The target is RelE, a bacterial addiction module toxin: MQVVYSQTSAKQLKKLPKNTQVKTLQIINKLKQNPLSGKPLQGGFKHLRSLRIWPYRIVYLFNSNNQTIFINVIQHRKDVYK

The starting binder is an antibody Fv: VH: QVQLLESGAVLARPGTSVKISCKASGFTYTYNSSHWVKQRPGQGLEWIGGNDTDDGDVMYDPKFQGRVTITADTSTSTVFMELSSLRSEDTAVYYCARSVLPLHFYWGQGTLVTVSS VL: DIQMTQSPSSLSASVGDRVTITCKASQDILNGVSWYQQKPEKAPKSLIYYYSYLLDGVPSRFSGSGSGTDYTLTISSLQPEDFATYYCLQLYSTPYTFGGGTKVEIK

The two are predicted to dock like this:
């Protein structure tokens, strides 16, 4: 199982607080074992999934053909922020 | 529904500057970046540069170095591109684009810039 | 910088033909390619993201495939409305770069 970061998600990961970086990497490692554990996204992004790491979420895509988890963004939810 | 509306066509003289605006509507907040793409008559698409709308980080293609400035006004959901020292080869359609979840672009209608000597 | 070499630059085909358009990247882009259709005097329209995933509303006759440096857009049965120019775009690393385009002419 391979993990690939978008340029955006790599930048976002480095900007997270260190404790959150560690938690994020731990959750991504667990995702390798259960790549379908995230909830499917709605609204035209049906192939993407998300996992929450409060107050952030990881948006990712699992490609079973090449056994790759593509980390798209690691973002702070605007609704959660307020 | 995402909509990008660019400012109107421009006729400019060589050596002057042009500033194009692009207003977005219909975005639910999610990470996105804005981009500018050039297309000369009868030719292909060329990425000029873009910015991250969250932190204002800006990247340019080296071919446009020193002549292009990309800025944003988050309060109006508007991004701008200014191109200086205009030449005849800058005659082109300039598209603004927004990426959502850095996967693909939503496109504006294009702004024709004509540089005539 | 990553070069995207798109081929052919133009082609003529009949309605019902299978059309294949290729893009070759100068380095591995890890499936970070998208495909666009542009009709004359119109803005480009997104067809495919992350090398193979169709956007909603794109007809199923369009498909994308590839890996590493080699990527393909296929139209399984060409229709009259598919007359257009097609572009690949790598979104792996800045500066982002387009292929040179493929003009599809329908007889």
């Amino acid at each position: 199982m391979q993990v690939v970061y978008s340029q955006t998600s790599a930048k976002q990961l480095k900007k997270l607080p260190k404790n959150t970086q560690v938690k994020t990497l731990q959750i991504i490692n667990k995702l390798k074992q259960n790549p379908l554990s995230g909830k499917p996204l709605q609204g035209g992004f049906k192939h993407l999934r998300s996992l929450r790491i409060w107050p952030y979420r990881i948006v990712y895509l699992f490609n079973s053909n090449n056994q790759t988890i593509f980390i798209n963004v690691i973002q702070h939810r605007k609704d959660v922020y307020k | 529904q995402v909509q990008l509306l660019e400012s109107g066509a421009v006729l400019a003289r060589p050596g002057t500057s042009v500033k194009i605006s692009c207003k977005a509507s219909g975005f639910t907040y999610t990470y996105n970046s804005s981009h500018w793409v050039k297309q000369r008559p009868g030719q292909g698409l060329e990425w000029i540069g873009g910015n991250d709308t969250d932190d204002g980080d800006v990247m340019y293609d080296p071919k446009f170095q020193g002549r292009v400035t990309i800025t944003a006004d988050t309060s109006t959901s508007t991004v701008f591109m200014e191109l200086s020292s205009l030449r005849s080869e800058d005659t082109a359609v300039y598209y603004c684009a927004r990426s959502v979840l850095p996967l693909h672009f939503y496109w504006g209608q294009g702004t024709l810039v004509t540089v005539s000597s | 910088d990553i070069q995207m070499t798109q081929s052919p630059s133009s082609l003529s085909a009949s309605v019902g033909d299978r059309v294949t358009i290729t893009c070759k990247a100068s380095q591995d882009i890890l499936n970070g390619v998208s495909w666009y259709q542009q009709k004359p005097e119109k803005a480009p329209k997104s067809l495919i993201y992350y090398y193979s995933y169709l956007l909603d509303g794109v007809p199923s006759r369009f498909s994308g495939s590839g890996s590493g440096t080699d990527y393909t857009l296929t139209i399984s049965s060409l229709q009259p409305e598919d007359f257009a120019t097609y572009y690949c775009l790598q979104l792996y690393s800045t500066p982002y770069t387009f292929g040179g385009g493929t003009k599809v002419e329908i007889k």

Residues are numbered sequentially along each chain, and binder residues are marked VH or VL. Every structure and binding outcome here is a computed prediction, with no assay behind it.

The site spans a helix, a sheet and nearby loops. On the helix, target K11 and K15 meet aspartates from CDR-H2, and target Q7 meets CDR-L3. CDR-H3 lies against target F45, L48, N72 and V73, while VL tyrosines reach target H47, L61, N63 and F70. Each trial mutates the incumbent, the best design so far.

Should L to I at VH position 103 be considered a downgrade? Yes, it is predicted to be one. In CDR-H3, VH L103 rests on target L48 and N72, whereas the isoleucine variant yields no reliable pose. Branching nearer the backbone may fit poorly here.

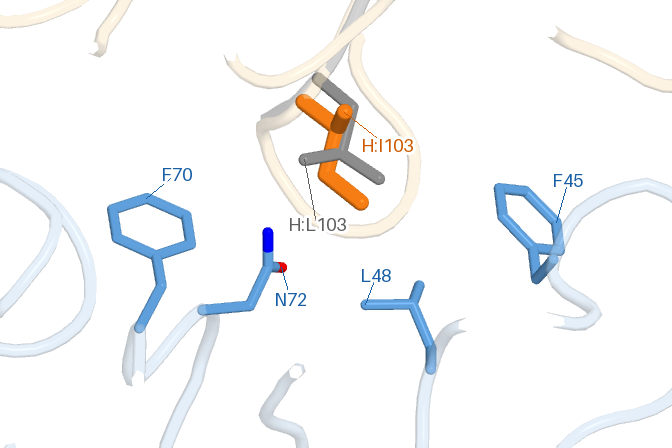
L to I at VH 103 near target L48 and N72, with the old side chain gray, the new one orange and target residues blue. Dashes in these pictures mark polar contacts in a single prediction; some don't hold up in repeat predictions, and the text doesn't count them.

Is the variant with Y to I at VL position 53 predicted to bind more strongly? No, far more weakly. This CDR-L2 tyrosine lies against target H47 and L61, and with isoleucine the complex cannot be placed with confidence. Hydrophobicity alone seems insufficient.

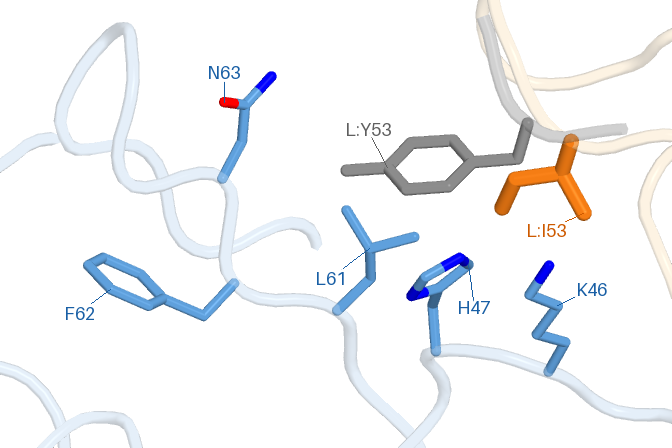
Y to I at VL 53, with target H47 and L61.

How would Y to N at VL position 53 change the interaction? It would weaken it greatly, by prediction. No dependable pose emerges to replace the contacts with target H47 and L61. Since both a polar and a nonpolar substitute fare badly, the ring's broad face probably matters.

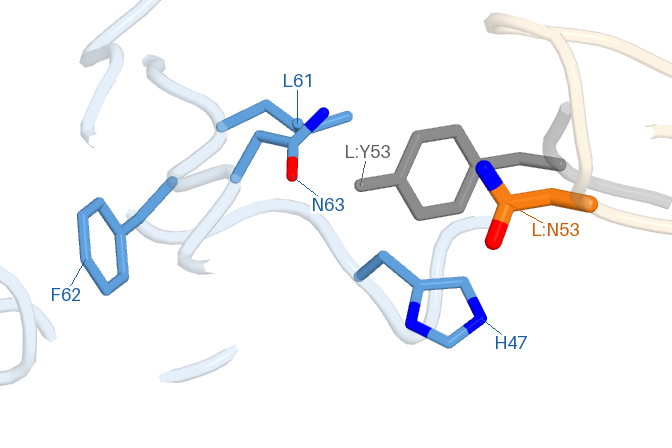
Y to N at VL 53, with target H47, L61 and N63.

Would Y to R at VL position 51 be a step down from the incumbent? Yes, a large predicted one. VL Y51 hydrogen-bonds to target N63, while arginine leaves the binding geometry uncertain. A flexible, charged donor may be a poor substitute for a rigid phenol.

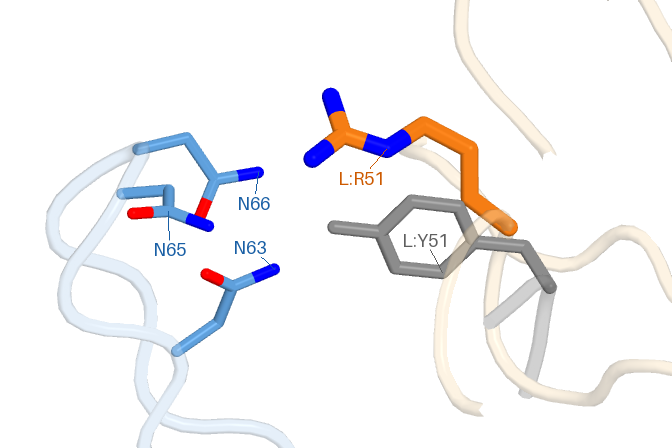
Y to R at VL 51, with target N63, N65 and N66.

Is tighter binding expected from L to Q at VH position 101? No, it appears much weaker. The CDR-H3 leucine touches target F45, N72 and V73, and glutamine gives no trustworthy arrangement. An amide plausibly suits this largely nonpolar patch poorly.

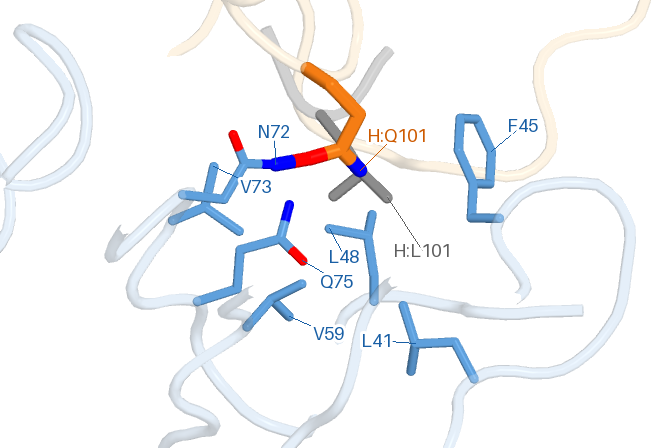
L to Q at VH 101, with target F45, N72 and V73.

What would Y to H at VL position 49 do to the interaction? It would sharply weaken predicted binding. This framework tyrosine hydrogen-bonds to target H47, and the histidine variant has no convincing pose. The shorter side chain may fail to fill the same space.

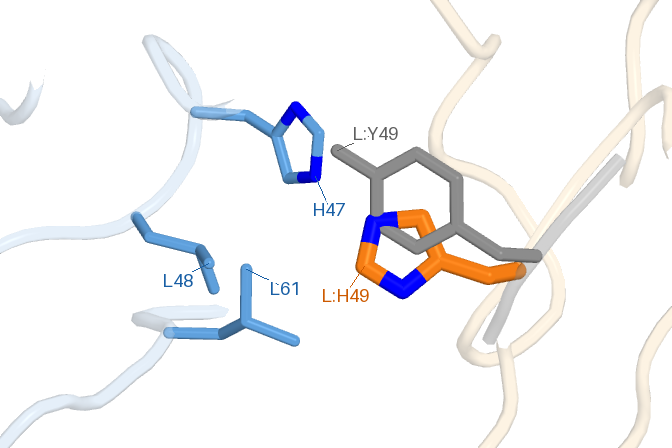
Y to H at VL 49, with target H47, L48 and L61.

Does Y to Q at VL position 50 count as a downgrade? No, it is essentially a lateral move in the model, and the incumbent stays. Glutamine keeps the tyrosine's contact with target F70 but loses target L61. New packing elsewhere, including VH Y31 on target Q75, may compensate. VL Y49 also loses its bond to target H47, so that bond alone probably does not explain the previous trial.

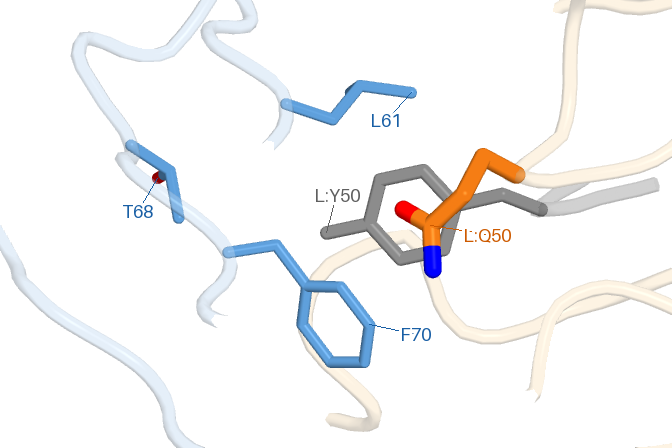
Y to Q at VL 50, with target L61 and F70.

Is S to K at VL position 93 predicted to tighten binding? Yes, it appears stronger, and this variant becomes the incumbent. Serine and lysine alike only graze target Q7 from CDR-L3, though neighbouring VL T94 now packs against that residue. The contacts leave the gain largely unexplained.

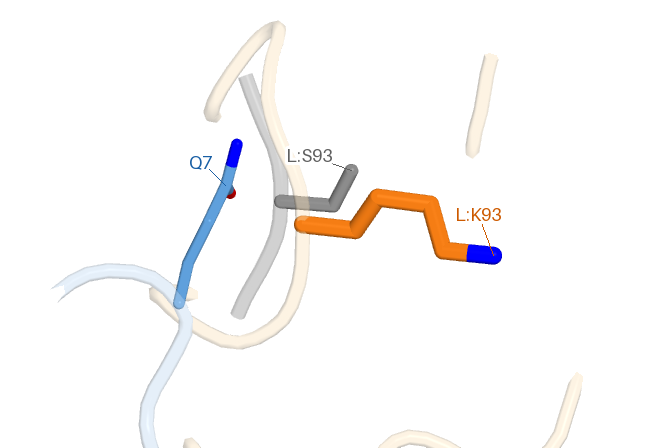
S to K at VL 93, with target Q7.

How would L to Y at VH position 101 affect the interaction? It would strengthen it in the model, and the mutation is carried forward. In the incumbent, leucine touches target F45, V59 and V73. Tyrosine keeps these, adds target L41, L48 and N72, and hydrogen-bonds to target R57 and, through its own backbone, to target N72. VH P102 loses its packing. Unlike glutamine, tyrosine probably both fills the nonpolar pocket and reaches a polar partner.

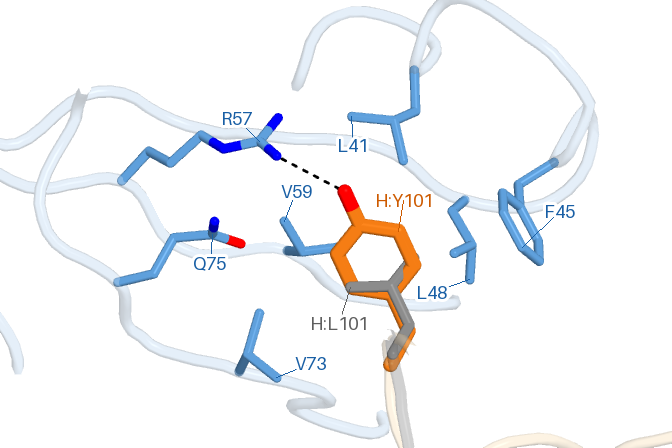
L to Y at VH 101, with target L41, F45, L48, R57 and V59.

Should we regard G to V at VL position 32 as a downgrade? No, it is a predicted upgrade and joins the incumbent. The CDR-L1 glycine has no lasting target contact, but valine packs against target F70, probably filling a gap. Nearby, VL N31 and VL Y50 gain hydrogen bonds to target N66, and VL Y50 settles against target N63.

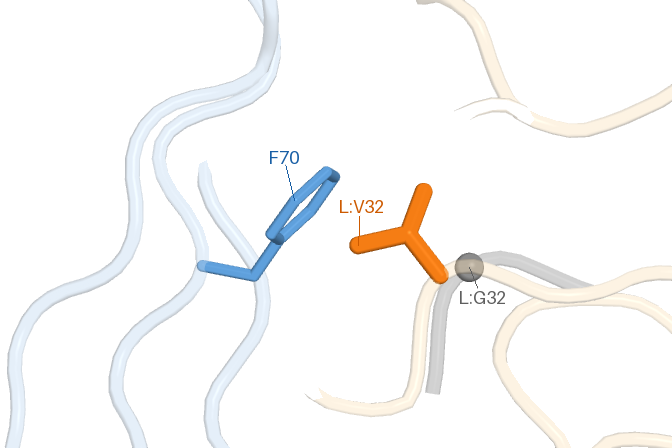
G to V at VL 32, with target F70.

Is L to H at VH position 103 expected to bind more strongly? No, it appears far weaker. Leucine sits on target L48, whereas histidine contacts target F70 instead. Despite some new packing elsewhere, VH Y101 loses its backbone hydrogen bond and VL Y50 loses target N63 and N66. Taken with isoleucine, this suggests that leucine's particular shape matters.

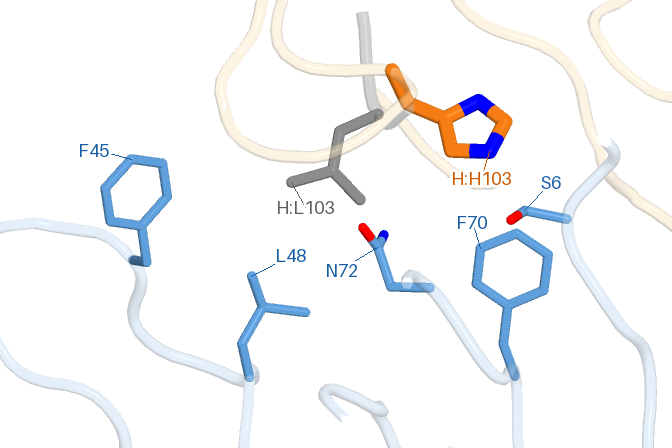
L to H at VH 103, with target L48, F70 and N72.

How would S to N at VL position 52 alter the interaction? It likely wouldn't change predicted binding, so serine stays. Serine only brushes target N63, while asparagine hydrogen-bonds to it. VL Y53 gains a bond to the backbone of target F62, but VL Y51 loses its bond to target N63. The trade may simply balance out.

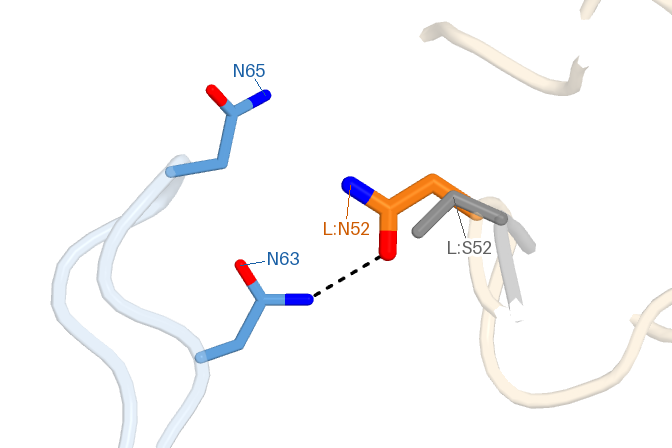
S to N at VL 52, with target N63 and N65.

Would T to G at VL position 94 be a downgrade? No, it is predicted to be about level, and the incumbent stands. Glycine gives up threonine's side-chain hydrogen bond and packing with target Q7 but keeps the backbone bond. VL Y96 now bonds to target Q7, perhaps covering the loss.

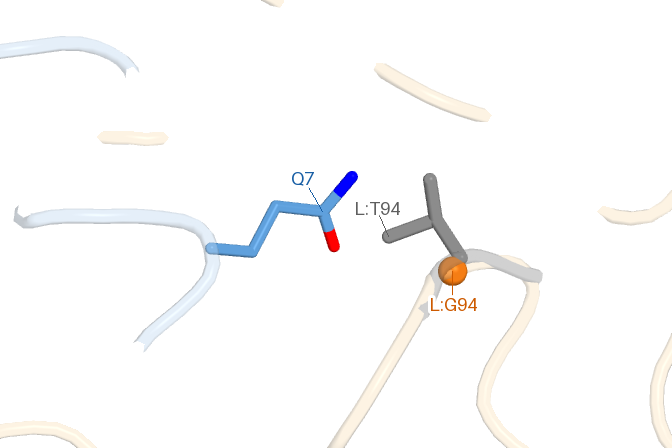
T to G at VL 94, with target Q7.

Is D to E at VH position 57 predicted to bind more strongly? No, it appears comparable and is not kept. Either acid forms a salt bridge from CDR-H2 to target K11, whose flexible side chain presumably accommodates the extra length.

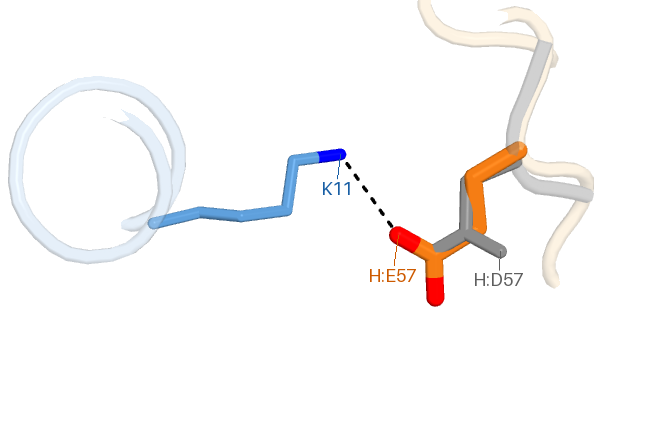
D to E at VH 57, with target K11.

How would Y to W at VL position 51 change the interaction? It would greatly weaken it, as modelled. Tryptophan still packs on target N63 but loses tyrosine's hydrogen bond to it. VL N31 and VL Y50 also lose their bonds to target N66. With arginine also faring badly, this spot seems to need tyrosine's size and hydroxyl placement.

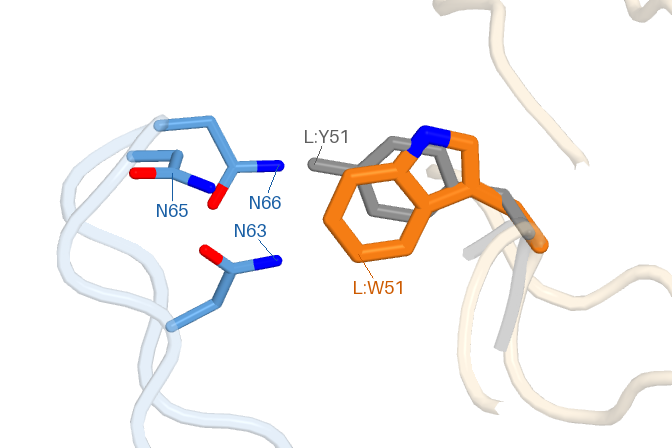
Y to W at VL 51, with target N63, N65 and N66.

The best design combines S to K at VL 93, L to Y at VH 101 and G to V at VL 32. It is predicted to bind far better than the start, with a confidently modelled interface.

Its sequence is: VH: QVQLLESGAVLARPGTSVKISCKASGFTYTYNSSHWVKQRPGQGLEWIGGNDTDDGDVMYDPKFQGRVTITADTSTSTVFMELSSLRSEDTAVYYCARSVYPLHFYWGQGTLVTVSS VL: DIQMTQSPSSLSASVGDRVTITCKASQDILNVVSWYQQKPEKAPKSLIYYYSYLLDGVPSRFSGSGSGTDYTLTISSLQPEDFATYYCLQLYKTPYTFGGGTKVEIK

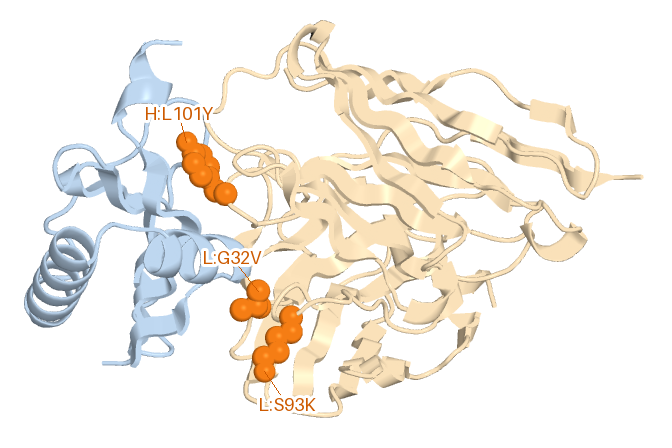
The whole final complex, with the target pale blue, the binder pale orange and side chains that differ from the start as orange spheres.

For this target, the predictions favor nonpolar packing edged with hydrogen bonds. They favor tyrosine at VH 101 to fill the pocket around target F45 and reach target R57, leucine at VH 103 against target L48, and a small hydrophobic residue, valine, at VL 32 against target F70. They also favor tyrosines at VL 49, 51 and 53, near target H47, L61 and N63, and lysine at VL 93, for unclear reasons.

Acids at VH 52, 55 and 57 complement target K11, with VH D55 also reaching target K15, though only position 57 is varied here. That position and VL 50, 52 and 94 tolerate the substitutes tried, without predicted gain. The changes to avoid are glutamine at VH 101 and replacement of VH L103 or VL Y49, Y51 or Y53, even by seemingly similar residues.